# Substitutions in a minibinder against a DUF1828 protein

The target was a DUF1828 domain-containing protein from Acidithiobacillus thiooxidans.

Target sequence: MDVKIFAHNGRMLIKSPFSFADCDPLLLYVEKRPDGIVRLTDGGRIRTYLRDENTSSSKGDLEKRIQHILKHMGVGVQEKDGQIFMDVSQDQIRSAVFQLSETIARLMDALER

Starting binder sequence: NVTIEEAKKIAEEYAEKYRDKYGDEALIIALIAAALFLLMNSEELSEPVSLEAFKAFMERILQ

The two are predicted to dock like this:
Amino acid sequence: MDVKIFAHNGRMLIKSPFSFADCDPLLLYVEKRPDGIVRLTDGGRIRTYLRDENTSSSKGDLEKRIQHILKHMGVGVQEKDGQIFMDVSQDQIRSAVFQLSETIARLMDALER
Amino acid sequence: NVTIEEAKKIAEEYAEKYRDKYGDEALIIALIAAALFLLMNSEELSEPVSLEAFKAFMERILQ
């Protein structure tokens, strides 16, 4: 498992242990927002993957499972670019770490099937 | 002082320490926690970033 943490353009990036079907690793981004808020996001990568994967008979079902997971876990989707994100204050960090981790794991599992 | 590479290695150690509790998700949990700590301490740091503080943070998250 070749994971990595690194800094780029004022953000922390995580090369996660998850990969897409083409073996490209999922990168996660951690960045500061105004007012001491921290954003955790996939940078829109999962939507890009969904747009590029076109199996017409299963595409609607996969999109429904993705939306169900996002709604159940309460994570945001930025409409402009498809970012899946959580914006968290410092007093909510522990719950956010677990919530995002579970969300990502469930999303990547859904994409693998 | 904690470097990014040291933080990554320590995150992997915490993932292994807590594997029984969190299973296959232990590693991503630990990596996100480590990245958050580094981010929160990167712009307003009085150098150095404390190894003791980092380990305390990781333990607080994962316990």
């Amino acid at each position: 498992m070749d994971v990595k943490i690194f800094a780029h353009n004022g953000r922390m990036l995580i090369k996660s242990p998850f990969s897409f079907a083409d073996c490209d690793p999922l990168l996660l981004y951690v960045e500061k927002r105004p007012d001491g808020i921290v954003r955790l996001t996939d940078g829109g990568r999962i939507r890009t993957y969904l747009r590029d994967e076109n199996t017409s008979s299963s595409k609607g079902d996969l999109e429904k499972r993705i939306q169900h997971i996002l709604k159940h876990m309460g994570v945001g989707v930025q409409e402009k670019d498809g970012q899946i994100f959580m914006d968290v204050s410092q007093d909510q960090i522990r719950s956010a770490v677990f919530q995002l981790s579970e969300t990502i794991a469930r999303l990547m599992d859904a994409l693998e099937r | 002082n904690v470097t990014i590479e040291e933080a990554k290695k320590i995150a992997e150690e915490y993932a292994e320490k807590y594997r029984d509790k969190y299973g296959d998700e232990a590693l991503i949990i630990a990596l996100i926690a480590a990245a958050l700590f580094l981010l929160m301490n990167s712009e307003e740091l009085s150098e150095p970033v404390s190894l003791e503080a980092f380990k305390a943070f990781m333990e607080r998250i994962l316990q």

All structures and binding changes described here were predicted by computation, and none was observed in an experiment.

1. The E25→T variant seemed, in the prediction, to bind more strongly than its parent, the starting design. In the binder's second helix, E25 had rested against target A105, which the shorter threonine only grazed. Binder Y22 gained a hydrogen bond to target R94, and binder I28 traded target P17 for S16. The benefit may therefore have come from neighbouring residues settling differently. This design became the parent.

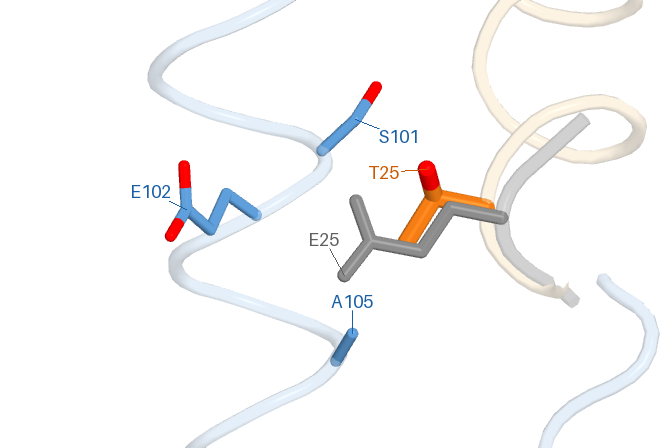
E25→T near target S101, E102 and A105, with the old side chain in gray, the new one in orange and target residues in blue. Here and below, any dashes link polar atoms that lie close in one sampled model; the text goes by what most predictions agree on, which may be fewer bonds.

2. The L27→P variant looked like a far worse binder than the parent in the model. The second-helix leucine had touched target P17, whereas proline reached target M1, and binder Y22 lost its hydrogen bond to target R94. Proline cannot donate a backbone hydrogen bond and may have distorted the helix. It was discarded.

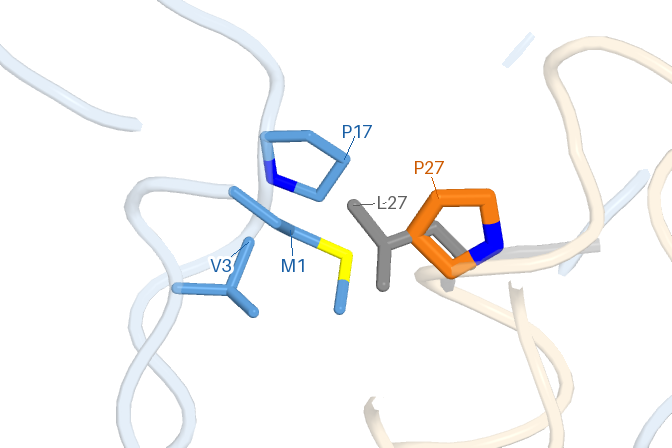
L27→P with target M1, V3 and P17.

3. A35→P + E43→M on the binder sent predicted binding sharply down. In the second helix, A35 had touched only target I14, while proline also met I5, M12 and V30. Methionine at loop position 43 touched target K32 and V38 but gave up the salt bridge to K32. Helix strain, crowding or the lost charge pair could each have been responsible, and the parent was kept.

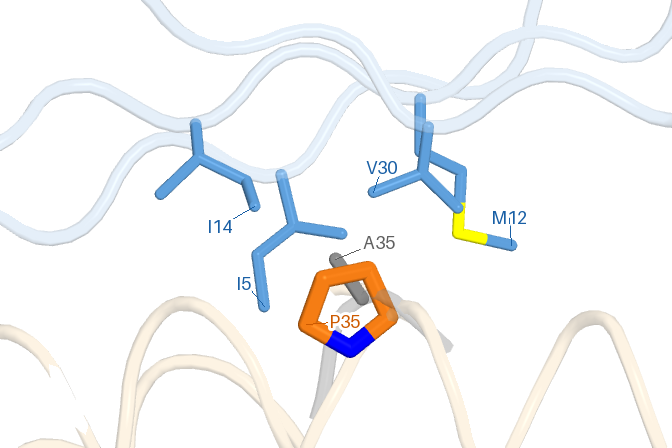
A35→P with target I5, M12, I14 and V30.

4. Introducing L27→F + E43→R gave a large decline in predicted binding. Binder L27 had contacted target P17 and binder E43 had paired with target K32, but neither replacement found a lasting partner, and the binder shifted on the target. Arginine may have been repelled by K32, although a poor fit of the phenylalanine was also possible. Neither substitution was retained.

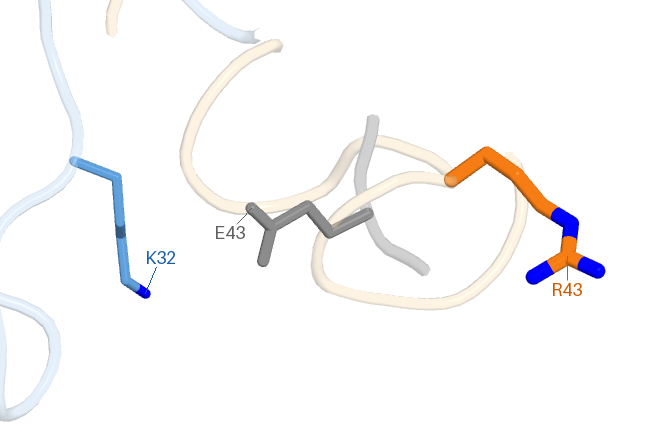
E43→R with target K32.

5. The T25→L + I28→L variant was predicted to bind about as strongly as the parent. Where binder T25 had grazed target A105, leucine lay against S101 and E102. One helical turn along, binder position 28 kept target F18 and S101 but exchanged S16 and L28 for I104. The second helix appeared to accept these rearranged contacts without profiting from them, so the parent stayed.

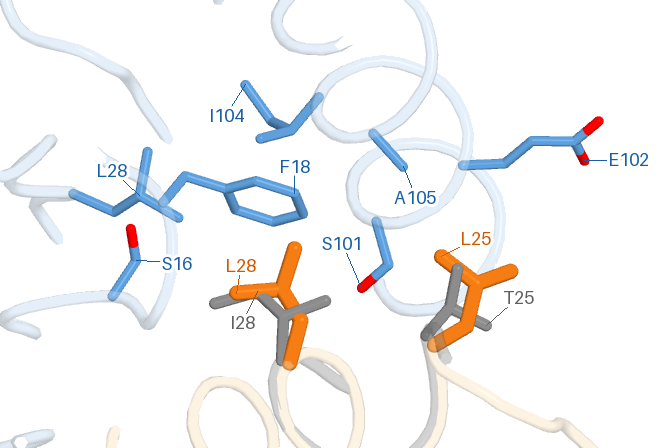
T25→L + I28→L with target S16, F18, L28, S101, E102, I104 and A105.

6. The E12→K variant came out of the model as a worse binder than the parent. This first-helix position touched target V3 before and after, while binder K8 lost target I5. The contacts explained little, but a positive charge may have been unwelcome so near target K4. The glutamate was kept.

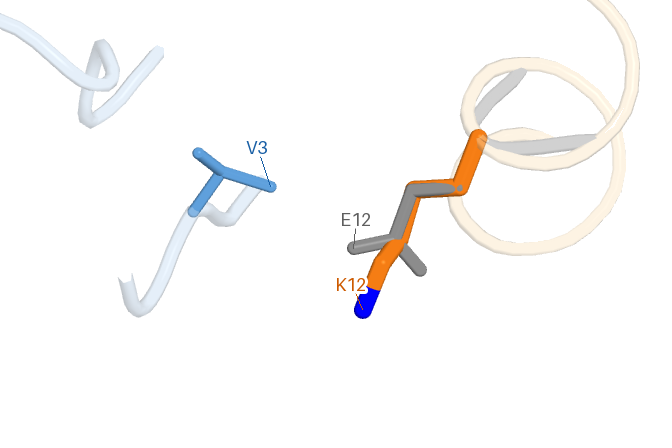
E12→K with target V3.

7. I28→L alone left predicted binding roughly flat. The binder's leucine retained target F18, L28 and S101 and swapped S16 for I104, while binder I29 picked up target V97. This largely hydrophobic patch apparently suited either isomer, and the result suggested that T25→L had also mattered little in design 5. The parent was unchanged.

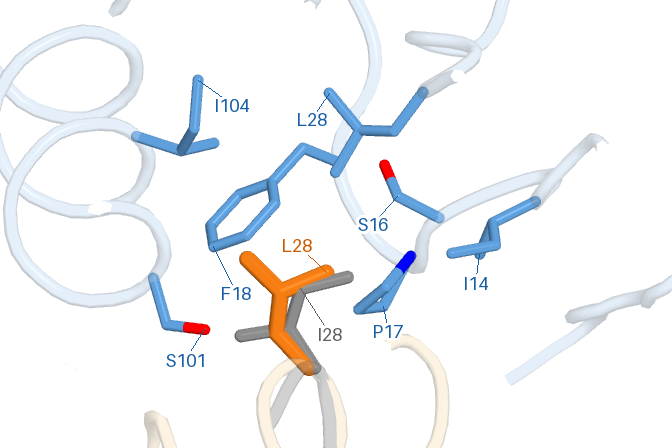
I28→L with target I14, S16, P17, F18, L28, S101 and I104.

8. With E12→D + L31→W + E43→D came a steep fall in computed binding. Both aspartates, one carbon shorter than the glutamates, fell out of contact: binder position 12 lost target V3, and position 43 lost its salt bridge to target K32. Tryptophan in the second helix kept the leucine's contacts with target V3, I5 and I14 and added K4. Too little reach or too much bulk might have explained the fall, and all three were dropped.

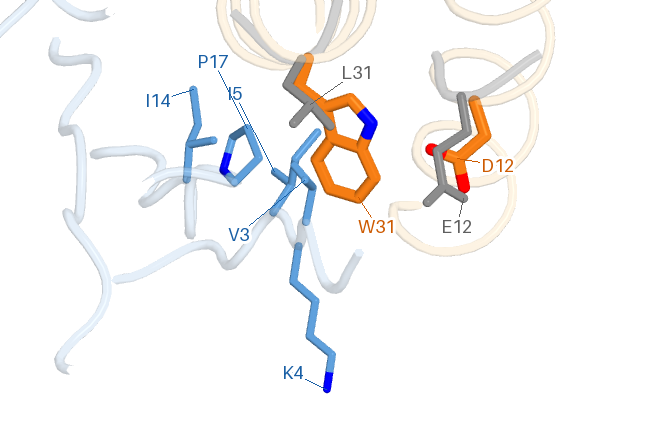
L31→W and E12→D with target V3, K4, I5, I14 and P17.

9. The D24→R variant appeared in the model to bind less strongly than the parent. Binder D24, in the loop before the second helix, had no regular target partner. Arginine formed a salt bridge with target D109, while binder L39 lost target V38. The contacts did not clearly account for the decline, though an exposed salt bridge often earns little because water competes for both charges. The substitution was not kept.

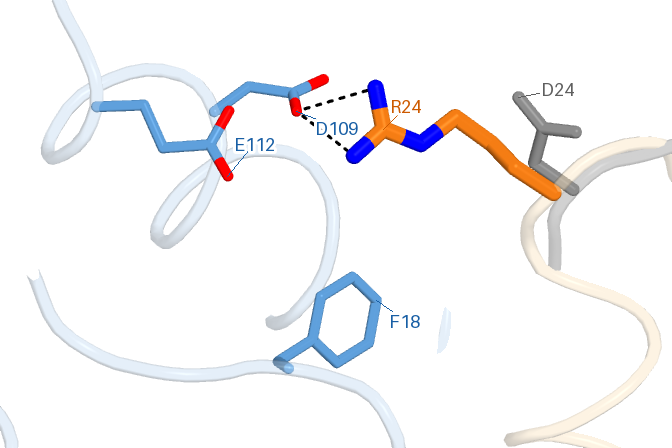
D24→R with target F18, D109 and E112.

10. The K8→S + L36→I variant looked like a better binder than the parent in the prediction. In the first helix, K8 had lain against target V3 and I5. Serine still touched I5 and added hydrogen bonds to the backbone of target K4 and I5, while binder E12 gained a salt bridge to K4. In the second helix, position 36 kept target L40 and traded V38 for I93. The small hydroxyl side chain plausibly let the helix engage the edge of the target's strand, but neither substitution was tested alone. Both passed into the new parent.

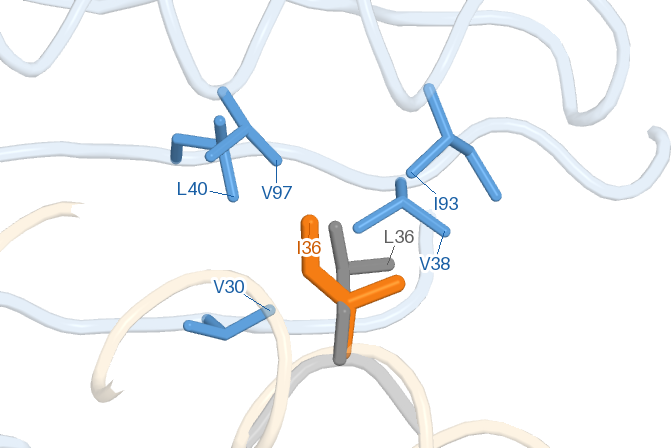
L36→I with target V30, V38, L40, I93 and V97.

11. E12→Q + A35→Q on the binder took predicted binding far below the parent's. Position 12 exchanged its salt bridge with target K4 for a hydrogen bond to the backbone of V3. Position 35 spread from target I14 to I5, M12, L13 and V30, and hydrogen-bonded to the M12 backbone. Binder S8 lost its bond to target K4. The missing charge pair, or a larger polar group wedged among hydrophobic residues, may have outweighed the additions. The parent stayed.

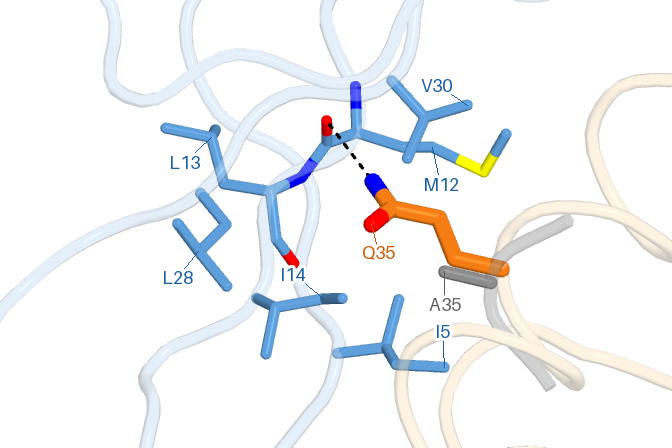
A35→Q with target I5, M12, L13, I14, L28 and V30.

12. Introducing I32→R brought a large drop in predicted binding. Binder I32, midway along the second helix, had sat among target I14, L28, L40 and V97. The variant could not be placed reliably on the target, so its contacts were unknown. Burying a long, charged side chain in that hydrophobic pocket was probably too costly, and isoleucine was retained.

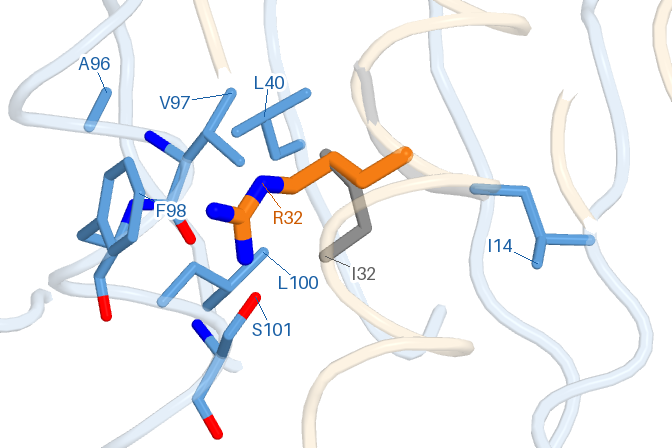
I32→R, superimposed on the parent's pose, with target I14, L40, A96, V97, F98, L100 and S101.

13. The I28→L variant of the current parent seemed, by computation, to bind about as strongly as that parent. The binder's leucine kept target P17, F18, L28 and S101 and again exchanged S16 for I104. As in design 7, the two isomers appeared interchangeable, and the substitution was not adopted.

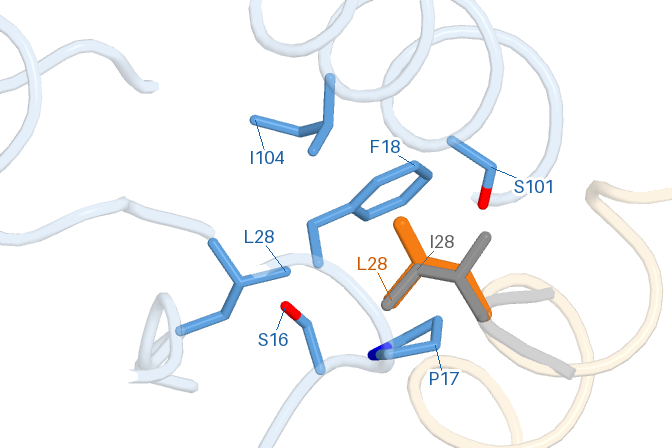
I28→L with target S16, P17, F18, L28, S101 and I104.

14. The I4→V + E5→I + I32→V variant was modelled as a far worse binder than the parent. In the first helix, binder position 4 kept target I5 and M12 and added F6, while position 5 still touched target V3. Valine at binder position 32 kept target I14, L40 and V97 but no longer reached L28. An underfilled pocket was one plausible cause, though the first-helix substitutions could also have contributed. None was carried forward.

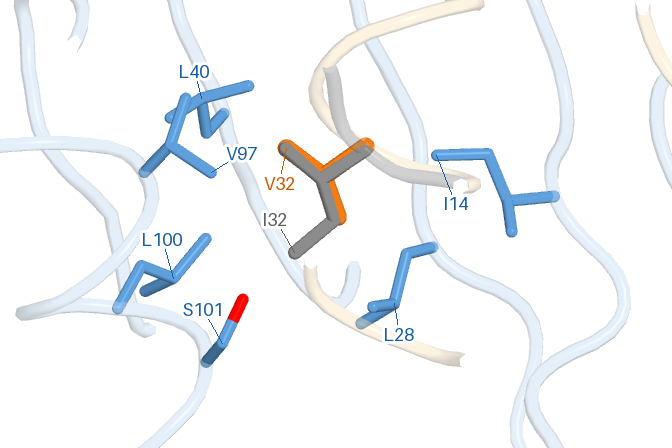
I32→V with target I14, L28, L40, V97, L100 and S101.

15. M40→Y on the binder moved predicted binding down. Near the end of the second helix, methionine had touched target Q90. Tyrosine kept that contact, added target V38 and hydrogen-bonded to the backbone of G36. These gains did not explain the loss; perhaps the rigid ring fitted less comfortably than the flexible methionine. The parent was kept.

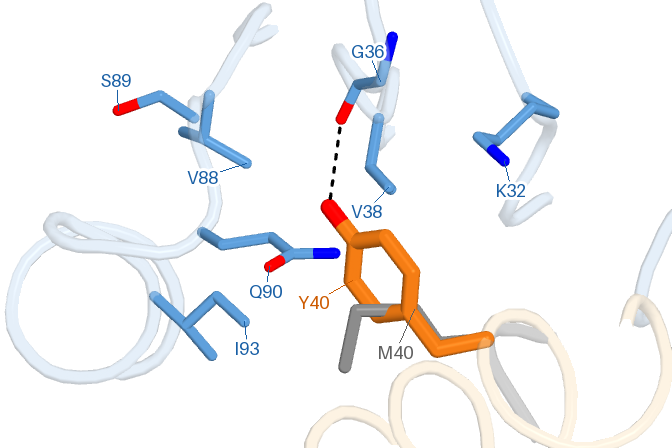
M40→Y with target K32, G36, V38, V88, S89, Q90 and I93.

16. Introducing I28→L + I32→L + L38→F produced an improvement in predicted binding. All three lay in the binder's second helix. Position 28 added target I104 to its earlier contacts, position 32 kept target I14 and V97 but released L28 and L40, and position 38 stayed against target M12. Binder Y22 regained its hydrogen bond to target R94, and binder T25 met target S101. Since I28→L alone had been neutral, the gain probably needed one or both of the other substitutions, perhaps through a better overall hydrophobic fit. All three were kept.

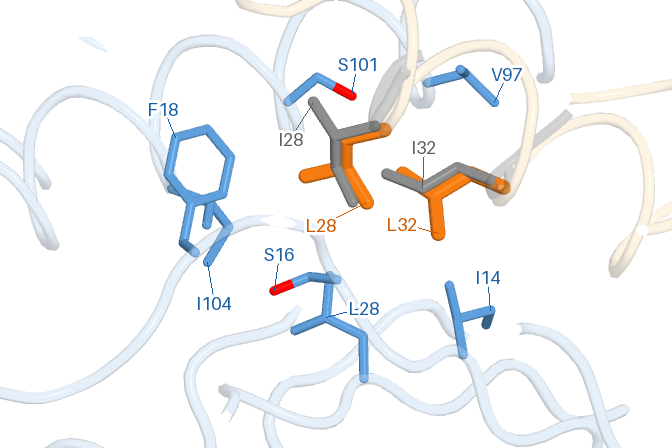
I28→L and I32→L with target I14, S16, F18, L28, V97, S101 and I104.

Design 16 was the best overall and was predicted, with a confidently modelled interface, to bind far better than the starting design. It carried K8→S, E25→T, I28→L, I32→L, L36→I and L38→F.

Final binder sequence: NVTIEEASKIAEEYAEKYRDKYGDTALLIALLAAAIFFLMNSEELSEPVSLEAFKAFMERILQ

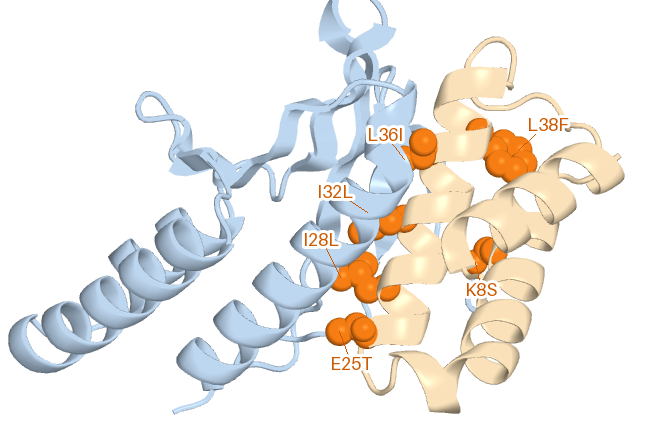
The final complex, with the target in pale blue, the binder in pale orange and side chains that differ from the start as orange spheres.

The predictions favored a hydrophobic second helix laid across the target's strands (I5, M12, I14, L28, V30) and adjoining helix (I93, V97, F98, I104). On the binder, that meant leucine or isoleucine at 28 and 32, leucine at 27, 31 and 39, isoleucine at 29 and 36, a small alanine at 35, phenylalanine or leucine at 38 and methionine at 40. Around this core they favored T25, a serine at 8 bonding to the target backbone and a glutamate at 12 pairing with target K4. Binder Y22 and the backbone of I61 and Q63 held target R94. Every design that replaced binder E43 fared badly, though always with other substitutions, and its salt bridge was absent from the final model.

The predictions argued against proline in the second helix, arginine at 24 or 32, lysine at 12 and tyrosine at 40, and less certainly against enlarging 31 or 35. Extra contacts and new polar bonds often accompanied weaker predicted binding, so a side chain's fit to its surroundings appeared to matter more than how much of the target it touched.